Researcher: A histidine sits on one helix of our target, a helix-turn-helix transcriptional regulator from Oceanospirillales, and the backbone of a nanobody's CDR3 loop hydrogen-bonds to it. Here are the sequences, each numbered sequentially.

Target: MQFSVFIQKHGDDEVAAMLGVKKRTVSSWRRMERAPTPEQAYNIIEKTQQVVDWQGIYQPYVTYRKRQKSKKQSMLTQHNTQQTTNKH

Starting nanobody: EVQLVESGGGLVQAGESLRLSCAASGSLGIILYMGWYRQPPGKQREGVAAIYADGDTKYAESVKGRFAISKANAKNTVYLQMNSLRPEDTAVYYCKVLDAYASYWGQGTQVTVSS

Folding the sequences together gives this model.
Amino acid sequence: MQFSVFIQKHGDDEVAAMLGVKKRTVSSWRRMERAPTPEQAYNIIEKTQQVVDWQGIYQPYVTYRKRQKSKKQSMLTQHNTQQTTNKH
Amino acid sequence: EVQLVESGGGLVQAGESLRLSCAASGSLGIILYMGWYRQPPGKQREGVAAIYADGDTKYAESVKGRFAISKANAKNTVYLQMNSLRPEDTAVYYCKVLDAYASYWGQGTQVTVSS
């Protein structure tokens, strides 16, 4: 199972209590703002009994970051053909 | 469909013991957590004890050393041994089970401790 799906099913508060972390940390993982550290990933895998594994933690994050990079590239190209304003 | 059947509540005197049981049945995935919550009269529901699939246990400070959580994996059953009961332990006790997909709640069992 993807870790973000696991968090969505149970909610930030429940996952935070299970993993012994702050709610804000869980919400940052759910929004893919940050990835878990290796130590945090090991705890996730153990607490979820491998329902969420290394691939379920990191593959969605990598895919998300690639999509965000492609969106920025497309928006930058469209912006450059219409106007010369810089916006992130 | 998932069902939680709680038992073992009742009326006891201060200093006595009770043992709560909760049996989970139905279409459960891998159980990640089993635990007990309580709602004292006129108060919000609070966590009492938890046992995780990796064997880790957690207790509320107010019950440490008096209550013991355990489970029977083959029966999908969680127990709460409540020793040295106090009037403050009077509450409706709820079983909670969490699998990979959802959390499930029991209907609650009344525990009343008279002074």

Modeller: The structures and effects we discuss are unverified predictions from a structural model. Every change is in the binder, and each mutant is built on and compared with the incumbent, the best design so far.

Researcher: Take A53N, D54N and A102S. Binder Ala53 rests on target Gln49, Asp54 salt-bridges target Lys47 near Glu46, and Ala102 grazes target His10. Would ordering this give me a better binder?

Modeller: No, a worse one is predicted. Asn53 and Ser102 keep similar contacts, but neutral Asn54 loses the salt bridge, a plausible cost, though the changes aren't separated.

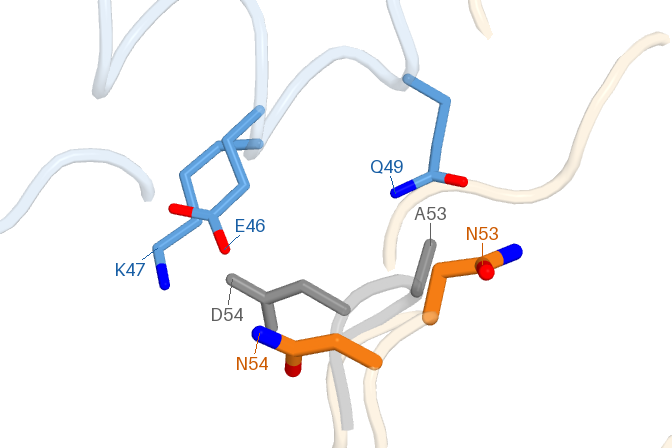
D54N and A53N by target Glu46, Lys47 and Gln49, with old side chains gray, new ones orange and target residues blue. Only one of the repeated predictions is pictured each time, with dashes for its possible hydrogen bonds; some don't hold up in repeat predictions, and the text doesn't count them.

Researcher: In CDR1, Leu32 nestles against target Phe6, Met18, Thr48 and Gln49. Is L32R a gain-of-affinity substitution?

Modeller: No, predicted affinity falls sharply, and no reliable pose emerges. A long, charged side chain probably suits this largely nonpolar patch poorly.

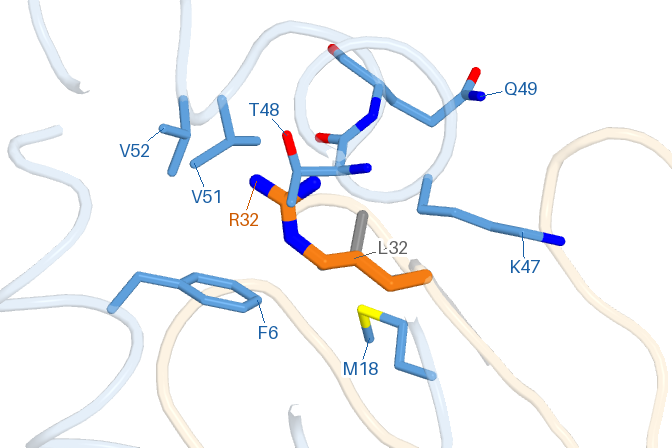
L32R laid onto the earlier pose, near target Phe6, Met18 and Thr48.

Researcher: Is L32I with A100P bad news for binding? Besides that leucine, it replaces Ala100, which touches target Val51 and bonds to His10 through its backbone.

Modeller: Yes, the prediction is bad news. Pro100 keeps both contacts, while Ile32 loses Gln49. Isoleucine branches nearer the backbone, which may spoil the fit.

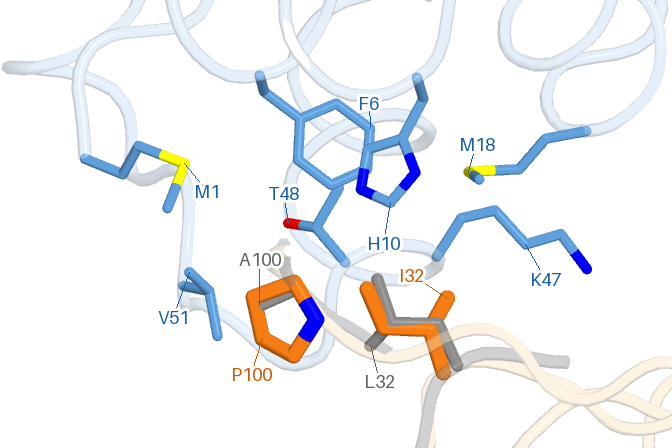
L32I and A100P with target Phe6, His10, Met18 and Val51.

Researcher: Now L98G, A100P and Y101Q. Leu98 lies against target His10, Glu14 and Met18, Ala100 against Val51, and Tyr101 against Met1 and Lys9. Would I get a better binder?

Modeller: Yes, a better one is predicted, and it becomes the incumbent. Gly98 makes no lasting contact, but binder Tyr33 now meets His10 and Glu14, hydrogen-bonding to the histidine. Gln101 bonds to Lys9, and Pro100 keeps alanine's contacts. Removing leucine may make room for Tyr33 while proline stiffens the loop, but the credit is shared.

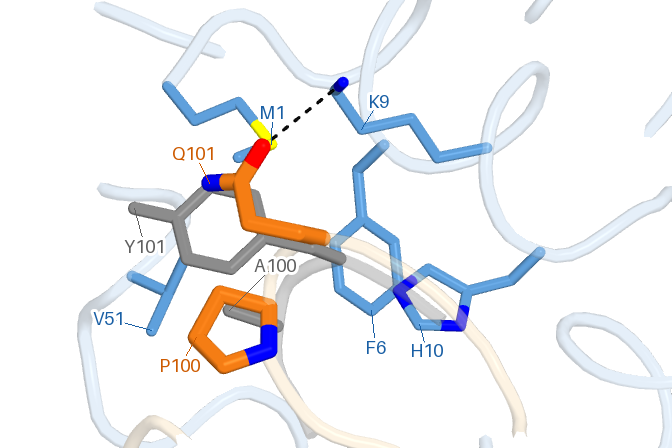
A100P and Y101Q near target Met1, Lys9, His10 and Val51.

Researcher: Asp99 bonds through its backbone to target His10. Does D99E gain affinity?

Modeller: No, computed affinity drops steeply, with no dependable pose. The old contact doesn't explain why so conservative a change matters here.

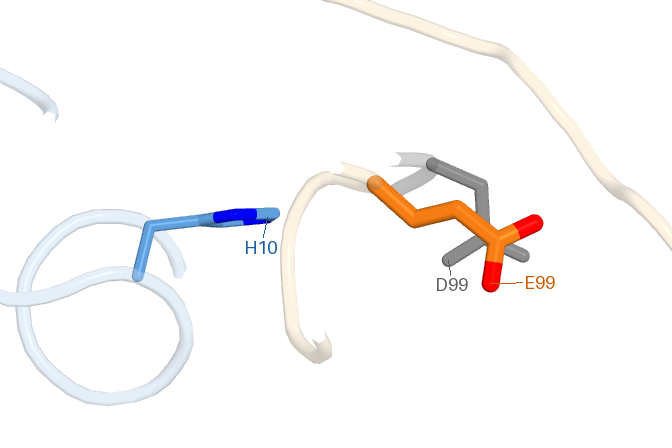
D99E laid onto the earlier pose beside target His10.

Researcher: In CDR2, Tyr52 leans on target Met18, and Asp54 pairs with Lys47. Are Y52F and D54Y bad news?

Modeller: Yes, very bad news for predicted binding. Phe52 touches Ala17 and Met18, and Tyr54 spreads over Glu46, Lys47 and Gln49, bonding to Glu46's backbone. The added surface apparently cannot repay the lost salt bridge and Pro100's lost bond to His10.

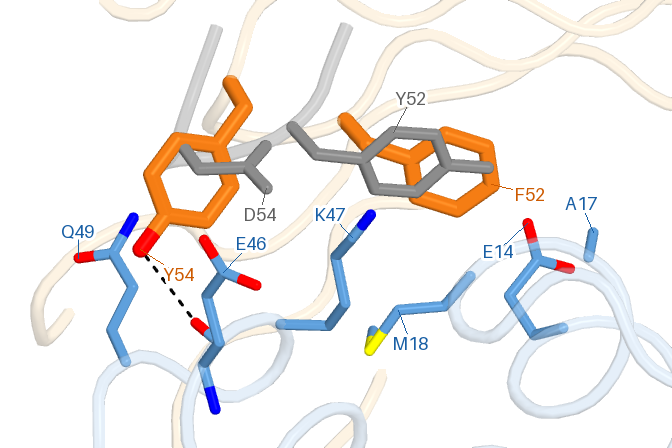
D54Y and Y52F near target Ala17, Met18, Glu46 and Lys47.

Researcher: Ala53 sits against target Gln49. Would ordering A53V get me a better binder?

Modeller: No, the model expects a worse one. Valine still touches Gln49, but binder Ile30 loses that contact and Pro100 its His10 bond. The extra bulk may nudge the binder out of place.

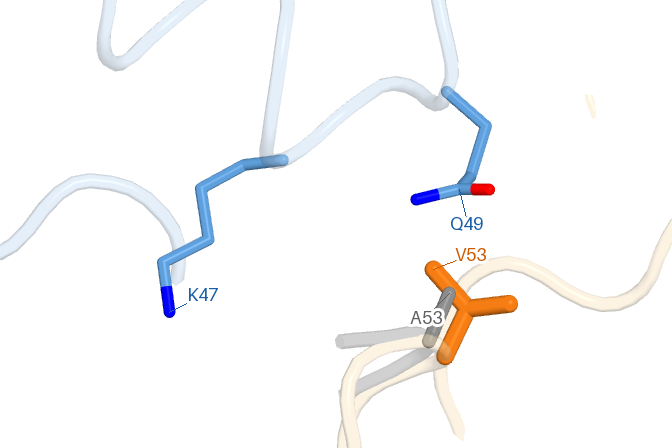
A53V beside target Lys47 and Gln49.

Researcher: Pro100 contacts target Val51 and His10. Does P100Q raise affinity?

Modeller: No, it greatly reduces predicted affinity. Gln100 keeps Val51 but loses the backbone bond to His10. A longer, flexible polar residue may hold this turn less well.

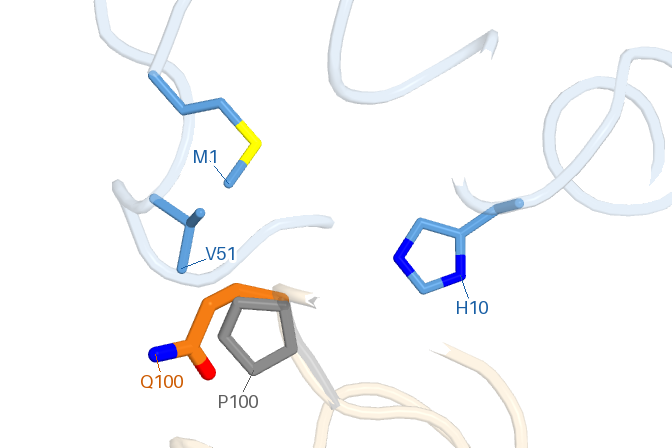
P100Q with target Met1, His10 and Val51.

Researcher: Consider Y33W, Y52K and D56S. Tyr33 covers target His10, Glu14 and Met18, Tyr52 touches Met18, and Asp56 salt-bridges Lys47. Bad news?

Modeller: Yes, predicted binding is far worse, and the pose is unresolved. Two tyrosines and a charge partner go at once, so I can't apportion the blame.

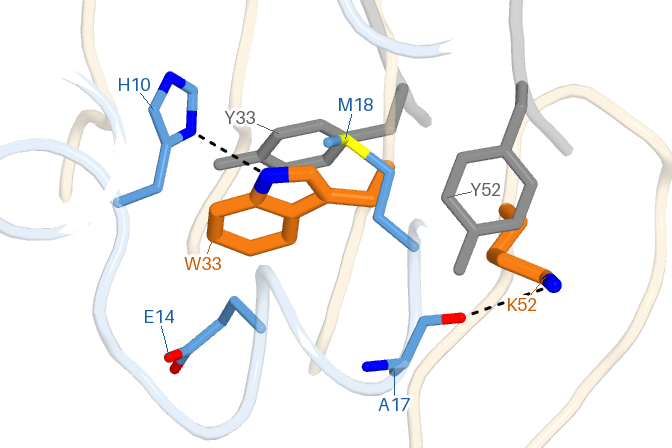
Y33W and Y52K near target His10, Glu14 and Met18.

Researcher: Asp54 and Asp56 both pair with target Lys47. Would D54N with D56F make a better binder?

Modeller: No, a weaker one is expected. Asn54 only brushes Lys47, and Phe56 hardly reaches Ala17. Leaving the lysine without either acid is the likely cost.

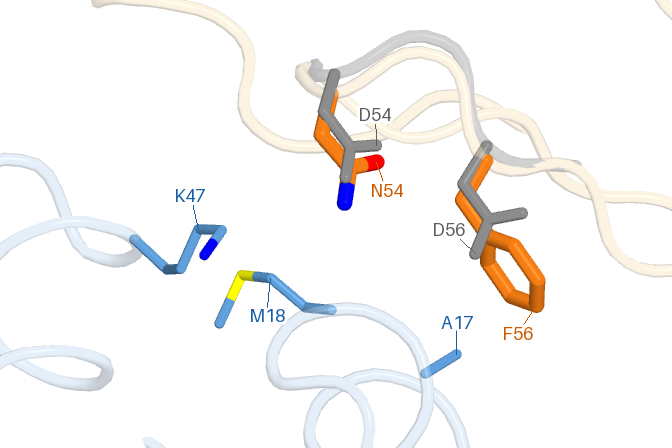
D54N and D56F, with the old binder laid onto the new pose, near target Ala17 and Lys47.

Researcher: Lys58 bonds to the backbone of target Ala17, and Asp99's backbone to His10. Is K58S with D99E a gain of affinity?

Modeller: Yes, predicted affinity improves, and both changes carry forward. Ser58 just grazes Ala17, and Glu99 keeps the His10 bond. New backbone hydrogen bonds link binder Tyr52 to Met18, Lys96 to His10 and Gln101 to Lys9. Since D99E alone fares badly, shortening residue 58 seems to change the context, perhaps letting the binder settle differently.

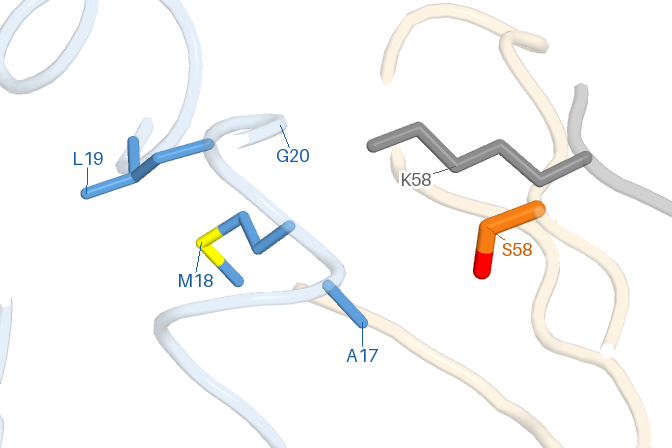
K58S beside target Ala17, Met18 and Gly20.

Researcher: In this incumbent, Ile30 has no stable contact with the target. Is I30R bad news?

Modeller: No, it's good news for predicted binding, and it joins the incumbent. Arg30 hydrogen-bonds to the backbone of target Gln49, while binder Leu32 gains Val51 and Ser103 bonds to Lys9's backbone. Arginine's reach and hydrogen-bond donors probably put an idle position to use.

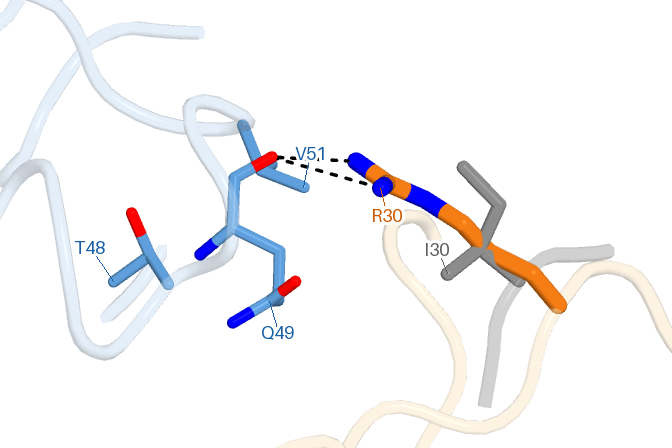
I30R near target Thr48, Gln49 and Val51.

Researcher: Leu32 now touches target Phe6, Gln49 and Val51, and Ser103 has that Lys9 bond. Would ordering L32I with S103N improve my binder?

Modeller: No, a much worse binder is predicted. Asn103 keeps the bond, but Ile32 retains only Phe6, and Gln101 loses its Lys9 bond. Leucine's shape again seems to matter, though isoleucine never comes alone.

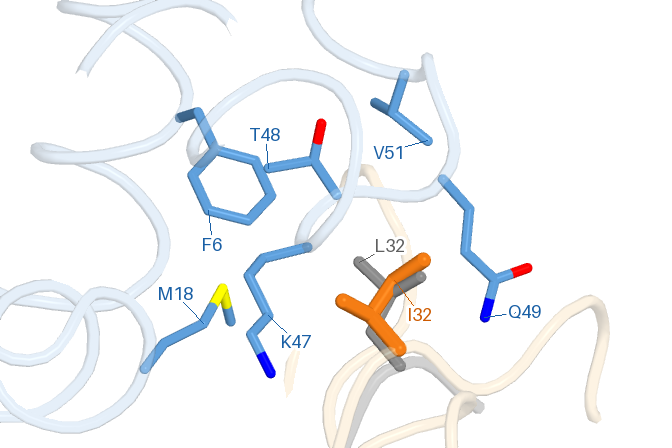
L32I among target Phe6, Gln49 and Val51.

Researcher: D54W and D56Y replace the two acids paired with target Lys47. Does affinity rise?

Modeller: No, modelled affinity falls a long way. Trp54 lies on Lys47 and Gln49, while Tyr56 finds no steady partner. Both salt bridges go, as does the one from binder Lys96 to Glu14. Rings seem poor substitutes for charge here.

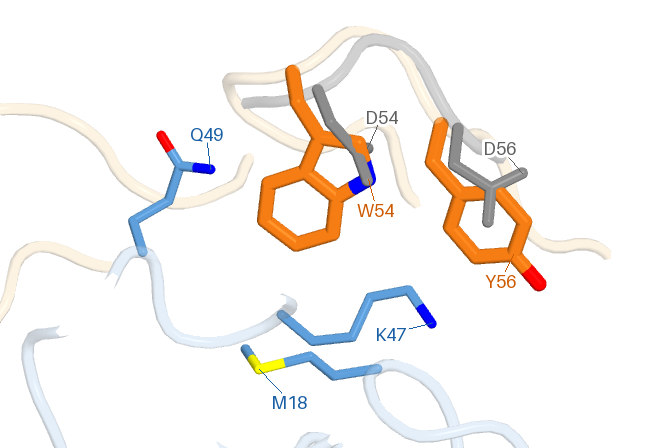
D54W and D56Y near target Met18, Lys47 and Gln49.

Researcher: Back to Pro100, against target Val51 and His10. Is P100D bad news?

Modeller: Yes, very bad in the prediction, which yields no trustworthy pose. A carboxylate is probably unwelcome against nonpolar Val51, and proline's rigidity is gone too.

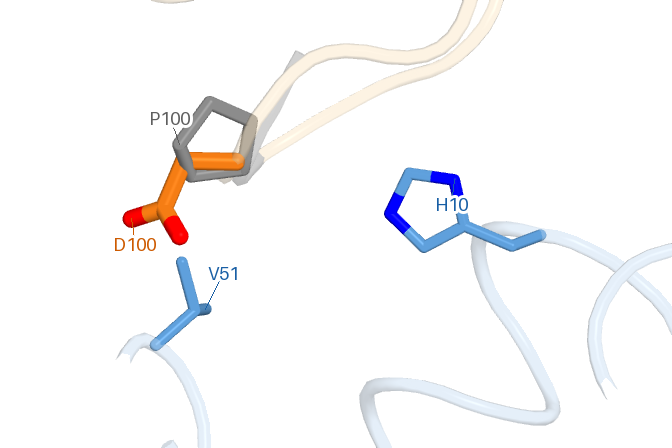
P100D laid onto the earlier pose, by target His10 and Val51.

Researcher: Would L32V with S103T give a better binder? Leu32 spans target Phe6, Gln49 and Val51, and Ser103 bonds to Lys9.

Modeller: No, a far weaker one is expected. Val32 only skims the patch, probably being too short, and Thr103 trades the Lys9 bond for contact with His10. Either could contribute.

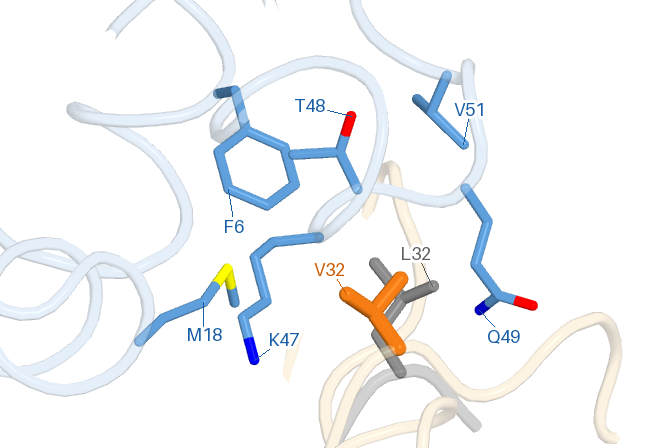
L32V near target Phe6, Met18, Gln49 and Val51.

Researcher: Tyr33 bonds to target His10 and covers Glu14 and Met18, while Ser58 grazes Ala17. Do Y33S and S58T gain affinity?

Modeller: No, they cut predicted affinity severely. Thr58 behaves much like serine. Ser33 bonds to Glu14 but cannot cover the helix as a ring does, which is the likelier cause.

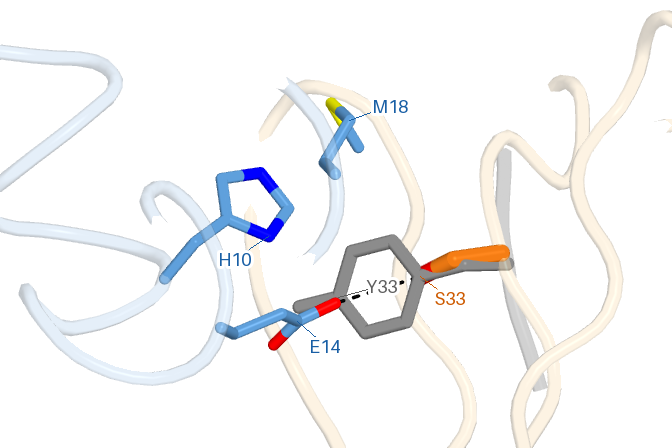
Y33S facing target His10, Glu14 and Met18.

Researcher: Take Y52N, G98L and Q101F. Tyr52 touches and bonds to target Met18, Gly98 scarcely meets His10, and Gln101's backbone bonds to Lys9. Bad news?

Modeller: Yes, binding is predicted to suffer heavily. Asn52 keeps the Met18 contacts, and Phe101 adds Met1 and Val51. Leu98, however, lies on His10 and Glu14, and binder Tyr33 loses His10. That suggests the two compete for space, although the other changes may matter too.

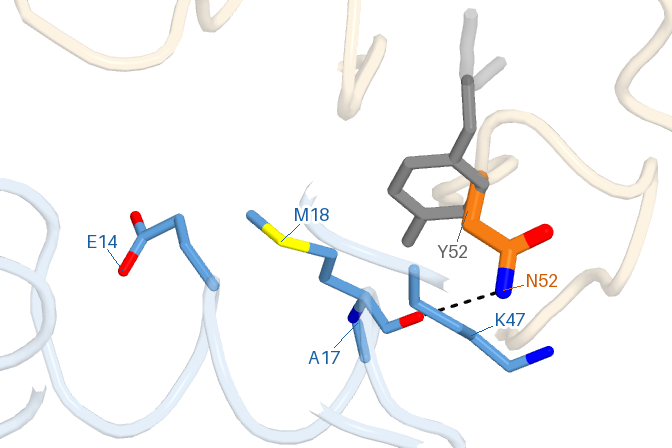
Y52N near target Glu14, Ala17 and Met18.

Researcher: Which design comes out best overall?

Modeller: The one carrying I30R, K58S, L98G, D99E, A100P and Y101Q. It is predicted to bind far better than the start, with a confidently modelled interface.

Final nanobody: EVQLVESGGGLVQAGESLRLSCAASGSLGRILYMGWYRQPPGKQREGVAAIYADGDTSYAESVKGRFAISKANAKNTVYLQMNSLRPEDTAVYYCKVGEPQASYWGQGTQVTVSS

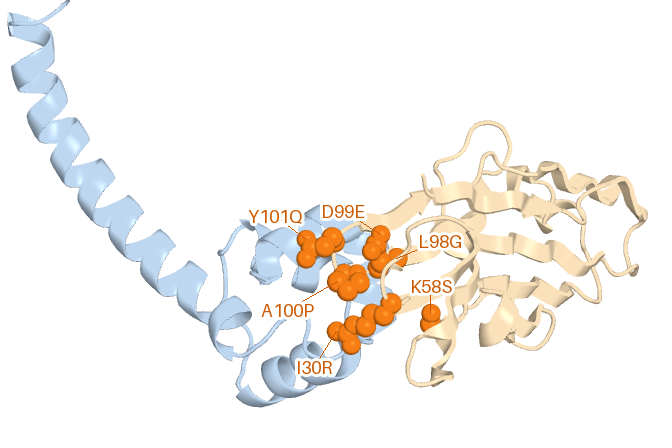
The final complex, with the target pale blue, the binder pale orange and side chains that differ from the start as orange spheres.

Researcher: So what does this target want from a binder?

Modeller: The predictions favor a tyrosine at binder position 33 covering target His10, Glu14 and Met18, with glycine at 98 apparently leaving it room. The backbone of binder residues 99 to 101 bonds to His10 and Lys9, with proline at 100 against Val51 and serine at 103 reaching Lys9. Binder Lys96 and Tyr37 supply polar partners for target Glu14.

Elsewhere on the binder, they favor leucine at 32 against target Phe6 and Val51, arginine at 30 and a small alanine at 53 by Gln49, tyrosine at 52 on Met18, and aspartates at 54 and 56 for Lys47. Glutamate at 99 is favored only alongside serine at 58.

They argue against charged or beta-branched residues at 32, glutamine or aspartate at 100, shrinking Tyr33, and trading the aspartates for neutral or aromatic side chains. Many of these preferences rest on combined changes, so they remain inferences.